# Nanobody variants against a dioxygenase ferredoxin subunit

The target is the 3-phenylpropionate/trans-cinnamate dioxygenase ferredoxin subunit from Ekhidna.

Target sequence: MKVKLFESQAKAKEVLNDNEPRLVRAEGKEICIVRKGERIFAFQDACAHMGENLHKGKTNYLNEIVCPLHTYRFNMKTGEEAEQRCKSLKVYDIITDSEGIHLEI

Starting nanobody, numbered sequentially along the chain: QLQLVESGGGLVQAGGSLRLSCTASGRTYTMGWFRQGPGKEREFVASINWSGGSTYYADSVKGRFTISRDNAKNTLYLQMNSLKSEDTAVYYCAKISRNIFLGDKPFPFYVDVWGKGTRVTVSS

Folding the sequences together gives this model.
């Protein structure tokens, strides 16, 4: 199922600060999104280790989301934890087309 | 054209209760309540799907406010208990085409229709 989030890159940049994690609630799912330049990453908001909200965490220059509770680091593109100490995050596709920027859920 | 008309606003003492109503002129699906306090941006309060099975609340109102609906009357309700001065605002009924939110706010193009608003003033 494809869900439009933004009408354009310009709108996405206006709404999302660079590298600032945000929570999307979509059709009963909680999804963390992060804009880095024109790329938007989307992944489950619950940390795979202990379920902490990842949108309350920080990103780093390695394109990882850092859990605020135990500082586990997950690659935002693949969902893989940096040392493979826990399960990967579910990641979601961001699709850009003529109608806008969409989240595939 | 869908029209949404709110009622039930007024002046109430802190700690008191008030029930807002919103009558829709036609079929609705997901509906919500939003509010705009003095000098503040309009913020999400609560939403409910058409069956009543999925409800969402802003953290600031959880445990105090209850959203409900009567589909036979095309009417949405907001029961507001334990009111605080911070709840003073104009309350807006809204038709939401999809339950898609960024944090506590719907994405703008998923709010199809706004009501005119009803004023709630909570005195201390």
């Amino acid at each position: 199922m494809k869900v439009k989030l933004f009408e354009s890159q310009a709108k996405a940049k206006e709404v999302l600060n660079d590298n600032e994690p945000r929570l999307v609630r979509a059709e009963g799912k909680e999804i963390c999104i992060v804009r880095k330049g024109e790329r938007i990453f989307a992944f489950q908001d619950a940390c795979a280790h202990m379920g902490e909200n990842l949108h309350k965490g920080k990103t780093n220059y390695l394109n990882e989301i850092v859990c605020p509770l135990h500082t586990y680091r997950f690659n935002m593109k693949t969902g893989e934890e940096a040392e493979q100490r826990c399960k990967s995050l579910k990641v979601y596709d961001i699709i850009t087309d003529s109608e806008g920027i969409h989240l595939e859920i | 054209q869908l029209q949404l008309v709110e009622s039930g606003g007024g002046l109430v003492q802190a700690g008191g209760s008030l029930r807002l109503s919103c009558t829709a002129s036609g079929r609705t699906y997901t509906m919500g309540w939003f509010r705009q306090g003095p000098g503040k941006e309009r913020e999400f309060v609560a939403s409910i799907n058409w069956s009543g099975g999925s409800t969402y609340y802003a953290d600031s109102v959880k445990g105090r406010f209850t959203i409900s609906r009567d589909n036979a009357k095309n009417t949405l309700y907001l029961q507001m208990n334990s009111l605080k001065s911070e709840d003073t605002a104009v309350y807006y009924c809204a038709k939401i085409s999809r339950n898609i939110f960024l944090g506590d706010k719907p994405f703008p193009f998923y709010v199809d229709v706004w009501g005119k608003g009803t004023r709630v003033t909570v005195s201390s």

All structures and binding outcomes here are computed, and none was measured experimentally.

## 1. What do F101N and F107P do to the starting nanobody?

Predicted binding is far weaker than for the start, which remains the template, meaning the best design so far. In the template, F101 forms a backbone hydrogen bond with target R25, and F107 rests against target L5 and F6. The variant cannot be placed reliably. Lost hydrophobic surface or proline's constraint on the backbone may be responsible, but neither change is isolated.

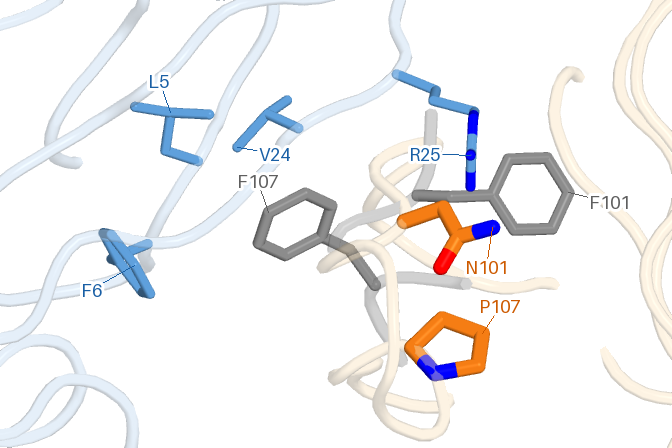
F101N and F107P with target L5, F6, V24 and R25, showing old side chains in gray, new ones in orange and target residues in blue. Dashes in these pictures mark polar contacts in a single prediction; a bond that most other predictions lack is treated as absent in the text.

## 2. How does N99H compare?

Predicted binding is essentially unchanged, and the template keeps N99. Histidine preserves the backbone pairing with target E27, adding packing and another hydrogen bond to that residue. These extra contacts bring no evident benefit.

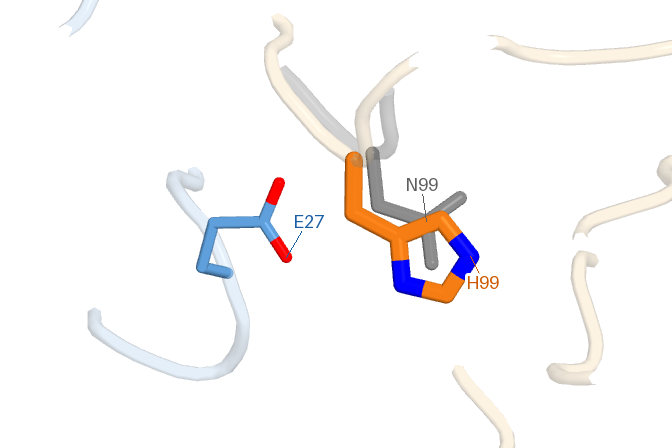
N99H beside target E27.

## 3. What happens with F107L?

The design performs about the same in silico, so F107 stays. Phenylalanine touches target L5 and F6, whereas leucine reaches only L5. A smaller hydrophobic side chain apparently suffices on this strand.

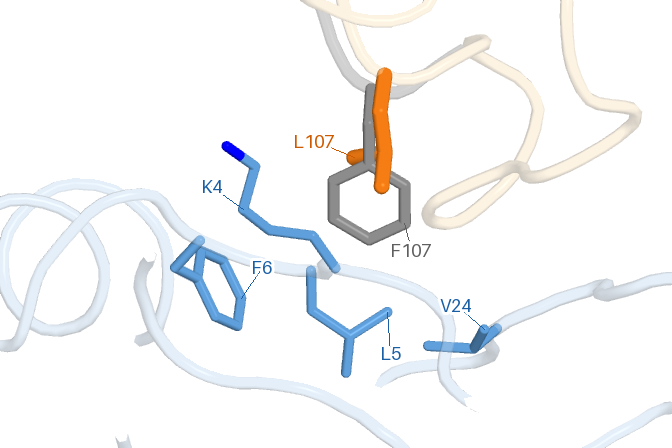
F107L with target K4, L5, F6 and V24.

## 4. How do F101L and F107A fare together?

The pair is predicted to bind much more weakly and is dropped. No dependable binding mode replaces the template's contacts with target R25, L5 and F6. Alanine may be too short to cover L5, though this design cannot separate the two changes.

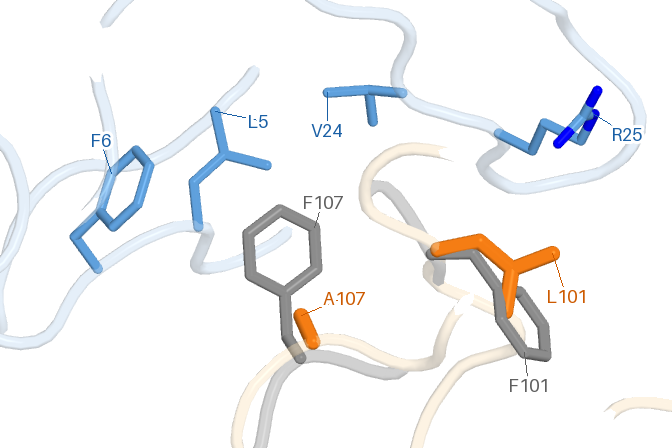
F101L and F107A with target L5, F6, V24 and R25.

## 5. What is the effect of R98N?

The modelled interface deteriorates sharply, and R98 is retained. Arginine only grazes target M1, K2, V3 and E27, yet the asparagine variant has no reliable placement. Such light contacts do not explain the loss, although attraction between arginine and the acidic E27 might contribute.

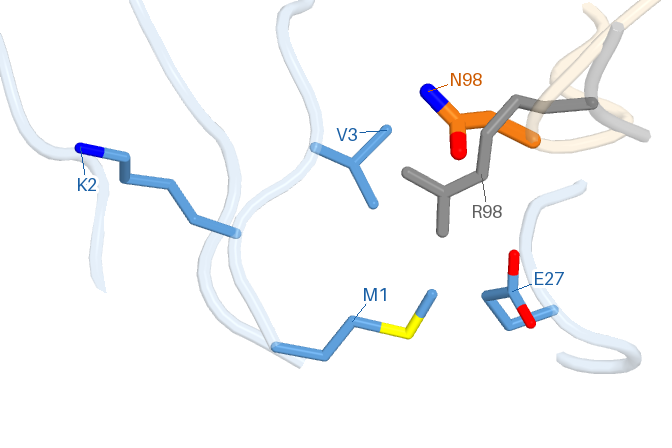
R98N near target M1, K2, V3 and E27.

## 6. What comes of combining F101I and Y110L?

This design greatly underperforms the template in silico and is set aside. In the template, F101 pairs with the backbone of target R25, while Y110 lies against target K4 and hydrogen-bonds to its backbone. Leucine's side chain cannot form such a bond, but the variant's position is uncertain and either change could be responsible.

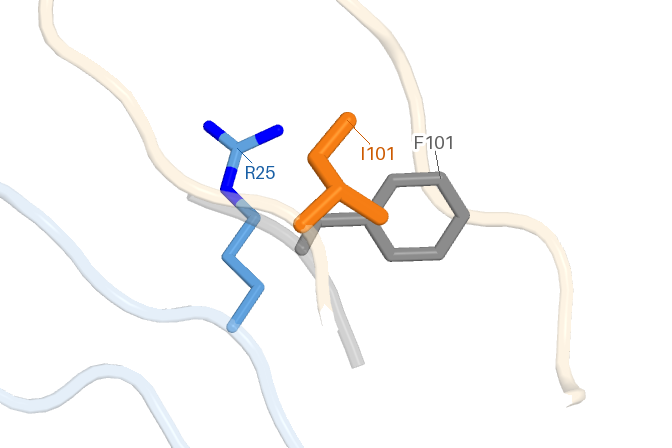
F101I beside target R25.

## 7. How does L102V perform?

Predicted binding is much weaker, so L102 stays. Leucine nestles against target L16 and R22, while the valine variant finds no convincing fit. Valine is also hydrophobic but shorter, suggesting that reach and shape matter here.

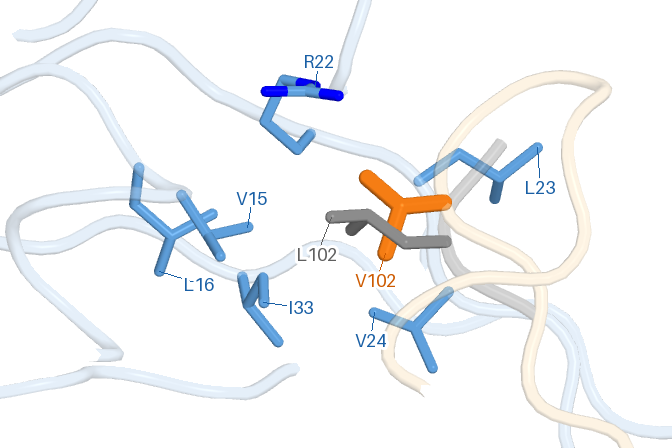
L102V among target V15, L16, R22, L23, V24 and I33.

## 8. What does Y110R do?

The nanobody is predicted to bind far more weakly, and the template keeps Y110. Tyrosine offers target K4 both packing and a hydrogen bond; arginine's contacts cannot be assigned with confidence. A positive charge plausibly suits the neighboring lysine less well than an aromatic ring does.

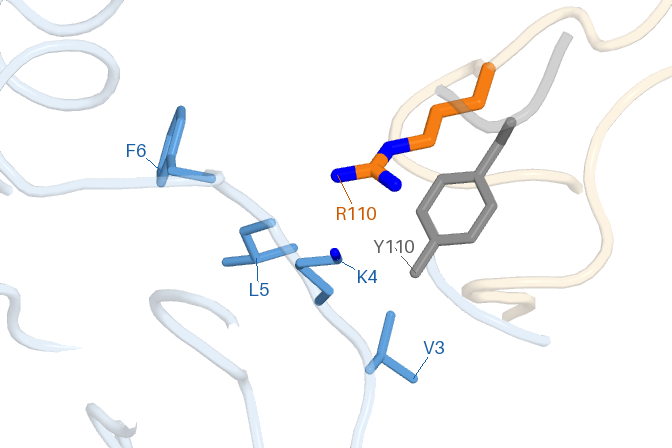
Y110R laid onto the template's pose, with target V3, K4, L5 and F6.

## 9. What happens when I100V accompanies F101L?

The design is predicted to bind more tightly and becomes the template. V100 keeps isoleucine's packing against target V3 and A26 but gives up E27. L101 preserves the backbone bond with target R25 and now also packs against it. That added contact may help, though neither change can be credited alone. Since leucine is tolerated here, F107A becomes the likelier cause of the loss in design 4.

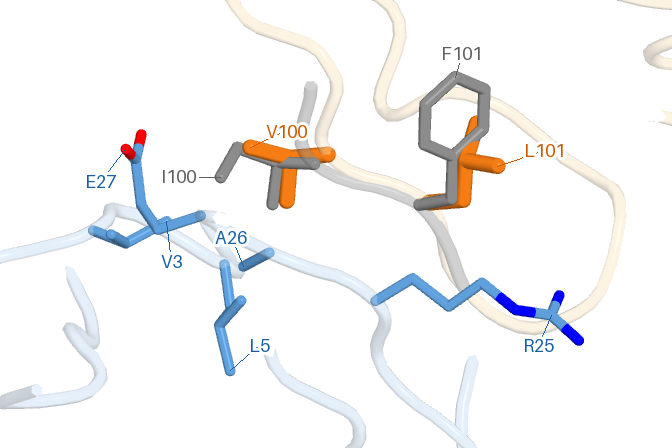
I100V and F101L with target V3, L5, R25, A26 and E27.

## 10. How does the template respond to F107A and P108Y?

The modelled interface deteriorates, and neither change is kept. A107 loses phenylalanine's contact with target L5. Y108 reaches target K4, where proline had no steady partner, but binder F109 loses its packing against target K4, L5 and E7. The new contact seems not to repay the losses on either side.

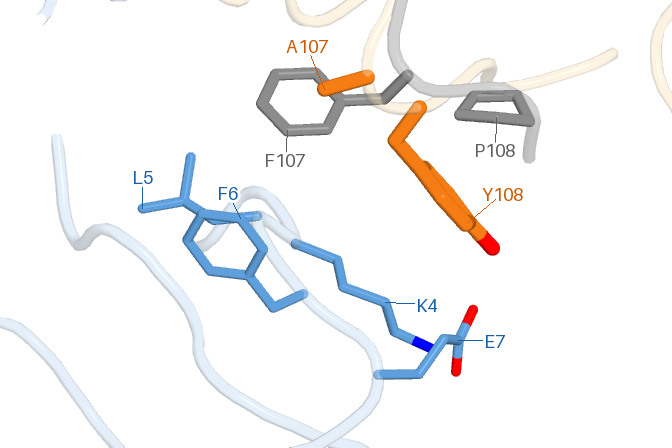
F107A and P108Y with target K4, L5, F6 and E7.

## 11. What follows from L102S?

Predicted binding is far weaker, leaving the template as it is. Leucine's packing against target L16 and R22 gives way to an uncertain arrangement. Small, polar serine probably cannot cover L16 or the hydrocarbon stretch of R22.

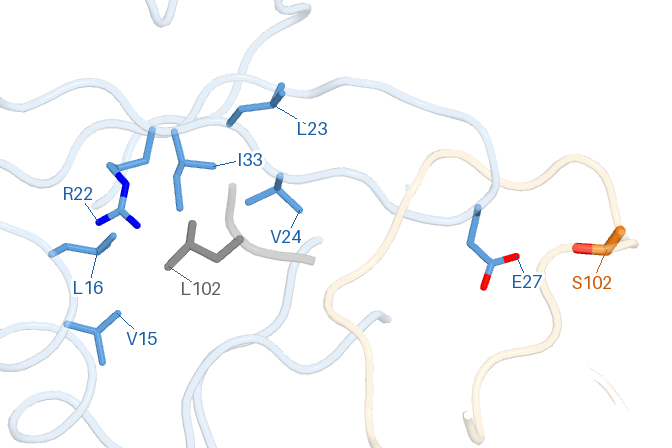
L102S laid onto the template's pose, with target V15, L16, R22, L23, V24, E27 and I33.

## 12. How does G103Y fare?

It underperforms severely in silico, and G103 remains. Glycine's backbone hydrogen-bonds to target L23 and R25, whereas the tyrosine variant yields no trustworthy complex. Those bonds may require a close approach or backbone shape that a bulky side chain prevents.

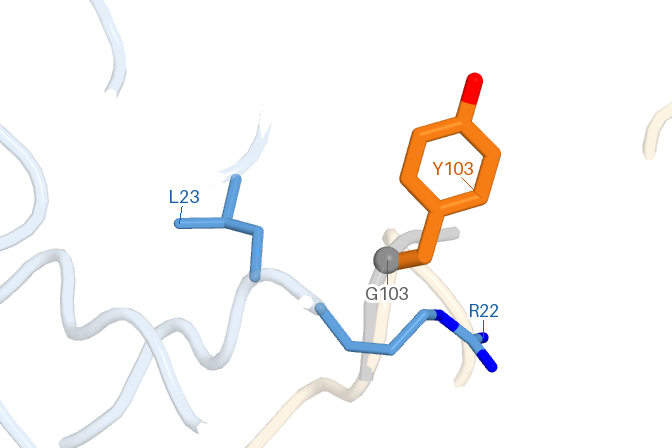
G103Y beside target R22 and L23.

## 13. What is the result of R98H?

This variant is predicted to bind much more weakly and is discarded. In the current template, R98 hydrogen-bonds to the backbone of target K2; with histidine, the binding mode is unresolved. Like asparagine, histidine is shorter and mostly neutral, so arginine's length, charge or both may matter.

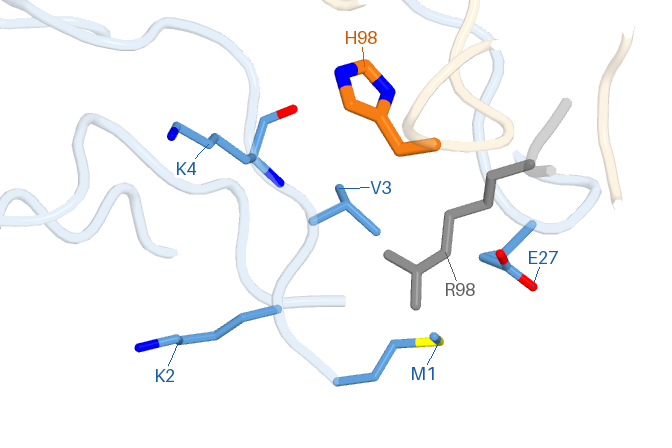
R98H with target M1, K2, V3, K4 and E27.

## 14. How does Y56E compare?

Predicted binding is stronger, and E56 joins the template. Both tyrosine and glutamate merely brush target G28, so direct contact does not explain the gain. Nearby, binder D59 acquires a salt bridge with target R25, which suggests an indirect effect.

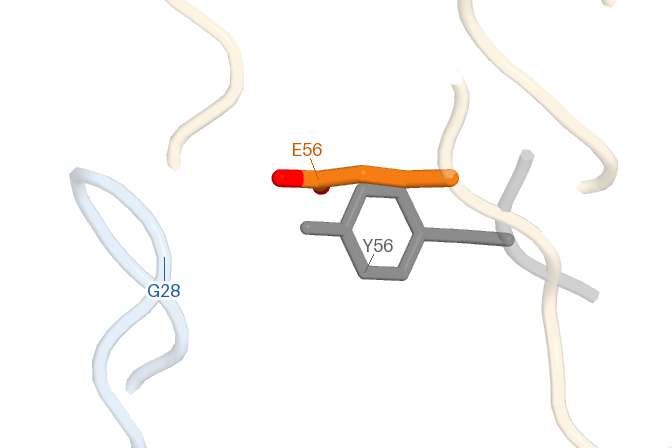
Y56E near target G28.

## 15. What happens with L102G?

The modelled interface deteriorates drastically, so the template retains L102. Glycine removes the side chain that meets target L16 and R22, and no credible placement emerges. Together with valine and serine, it points to a need for a sizeable hydrophobic residue.

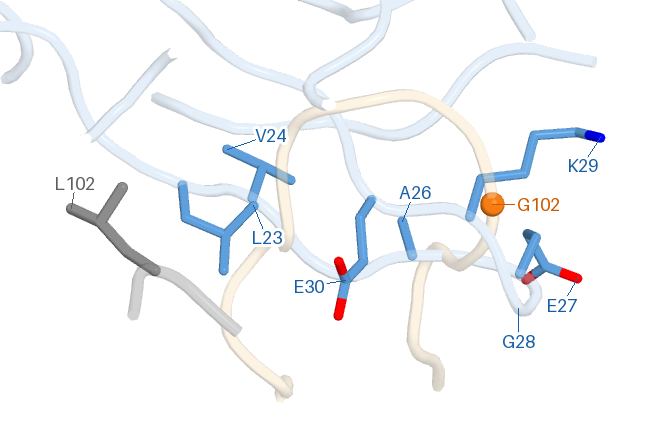
L102G laid onto the template's pose, with target L23, V24, A26, E27, G28, K29 and E30.

## 16. What does F109H do?

The design outperforms the template in silico, and the change is kept. Phenylalanine lies against target K4, L5 and E7. Histidine gives up E7 but holds the other two and adds a hydrogen bond to K4's backbone, while binder Y110 gains contact with target V3. A ring with polar atoms may suit a strand that offers both packing surface and free backbone groups.

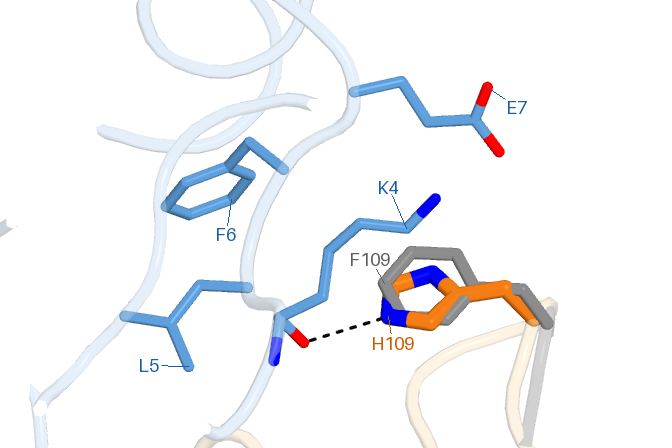
F109H with target K4, L5, F6 and E7.

## Which design ranks highest overall?

Design 16 does, carrying Y56E, I100V, F101L and F109H. It is predicted to bind far more tightly than the start, with moderate confidence in the modelled interface.

Final sequence: QLQLVESGGGLVQAGGSLRLSCTASGRTYTMGWFRQGPGKEREFVASINWSGGSTEYADSVKGRFTISRDNAKNTLYLQMNSLKSEDTAVYYCAKISRNVLLGDKPFPHYVDVWGKGTRVTVSS

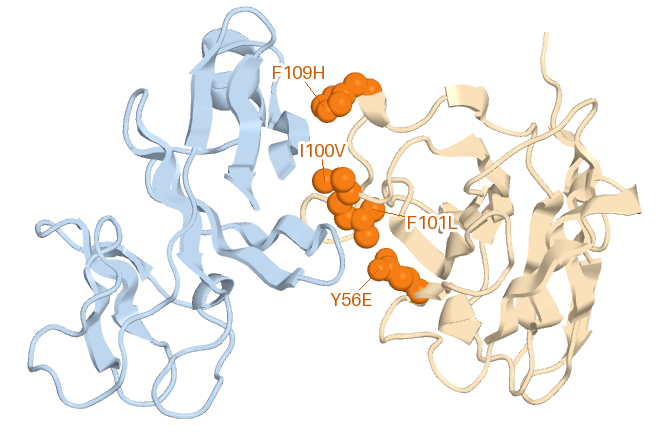
The whole final complex, with the target pale blue, the binder pale orange and the side chains changed by Y56E, I100V, F101L and F109H as orange spheres.

## What does this target want from a binder?

The predictions favor a binder loop that pairs its backbone with the target's, through L101 to target R25 and through a small G103 to target L23. Hydrophobic side chains surround these bonds: V100 against target V3 and A26, L102 against target L16 and R22, and phenylalanine or leucine at 107 against target L5.

They also favor hydrogen-bonding rings at binder 109 and 110, beside target K4, and arginine at 98, which in the final model bonds to target K2's backbone and forms a salt bridge with target E27. Glutamate at binder 56 is preferred to tyrosine and accompanies the bridge from D59 to target R25.

In the binder, the predictions argue against shortening R98 or L102, adding bulk at 103, or placing arginine at 110. Alanine and proline at 107 also look unfavorable, although both appear only alongside other changes.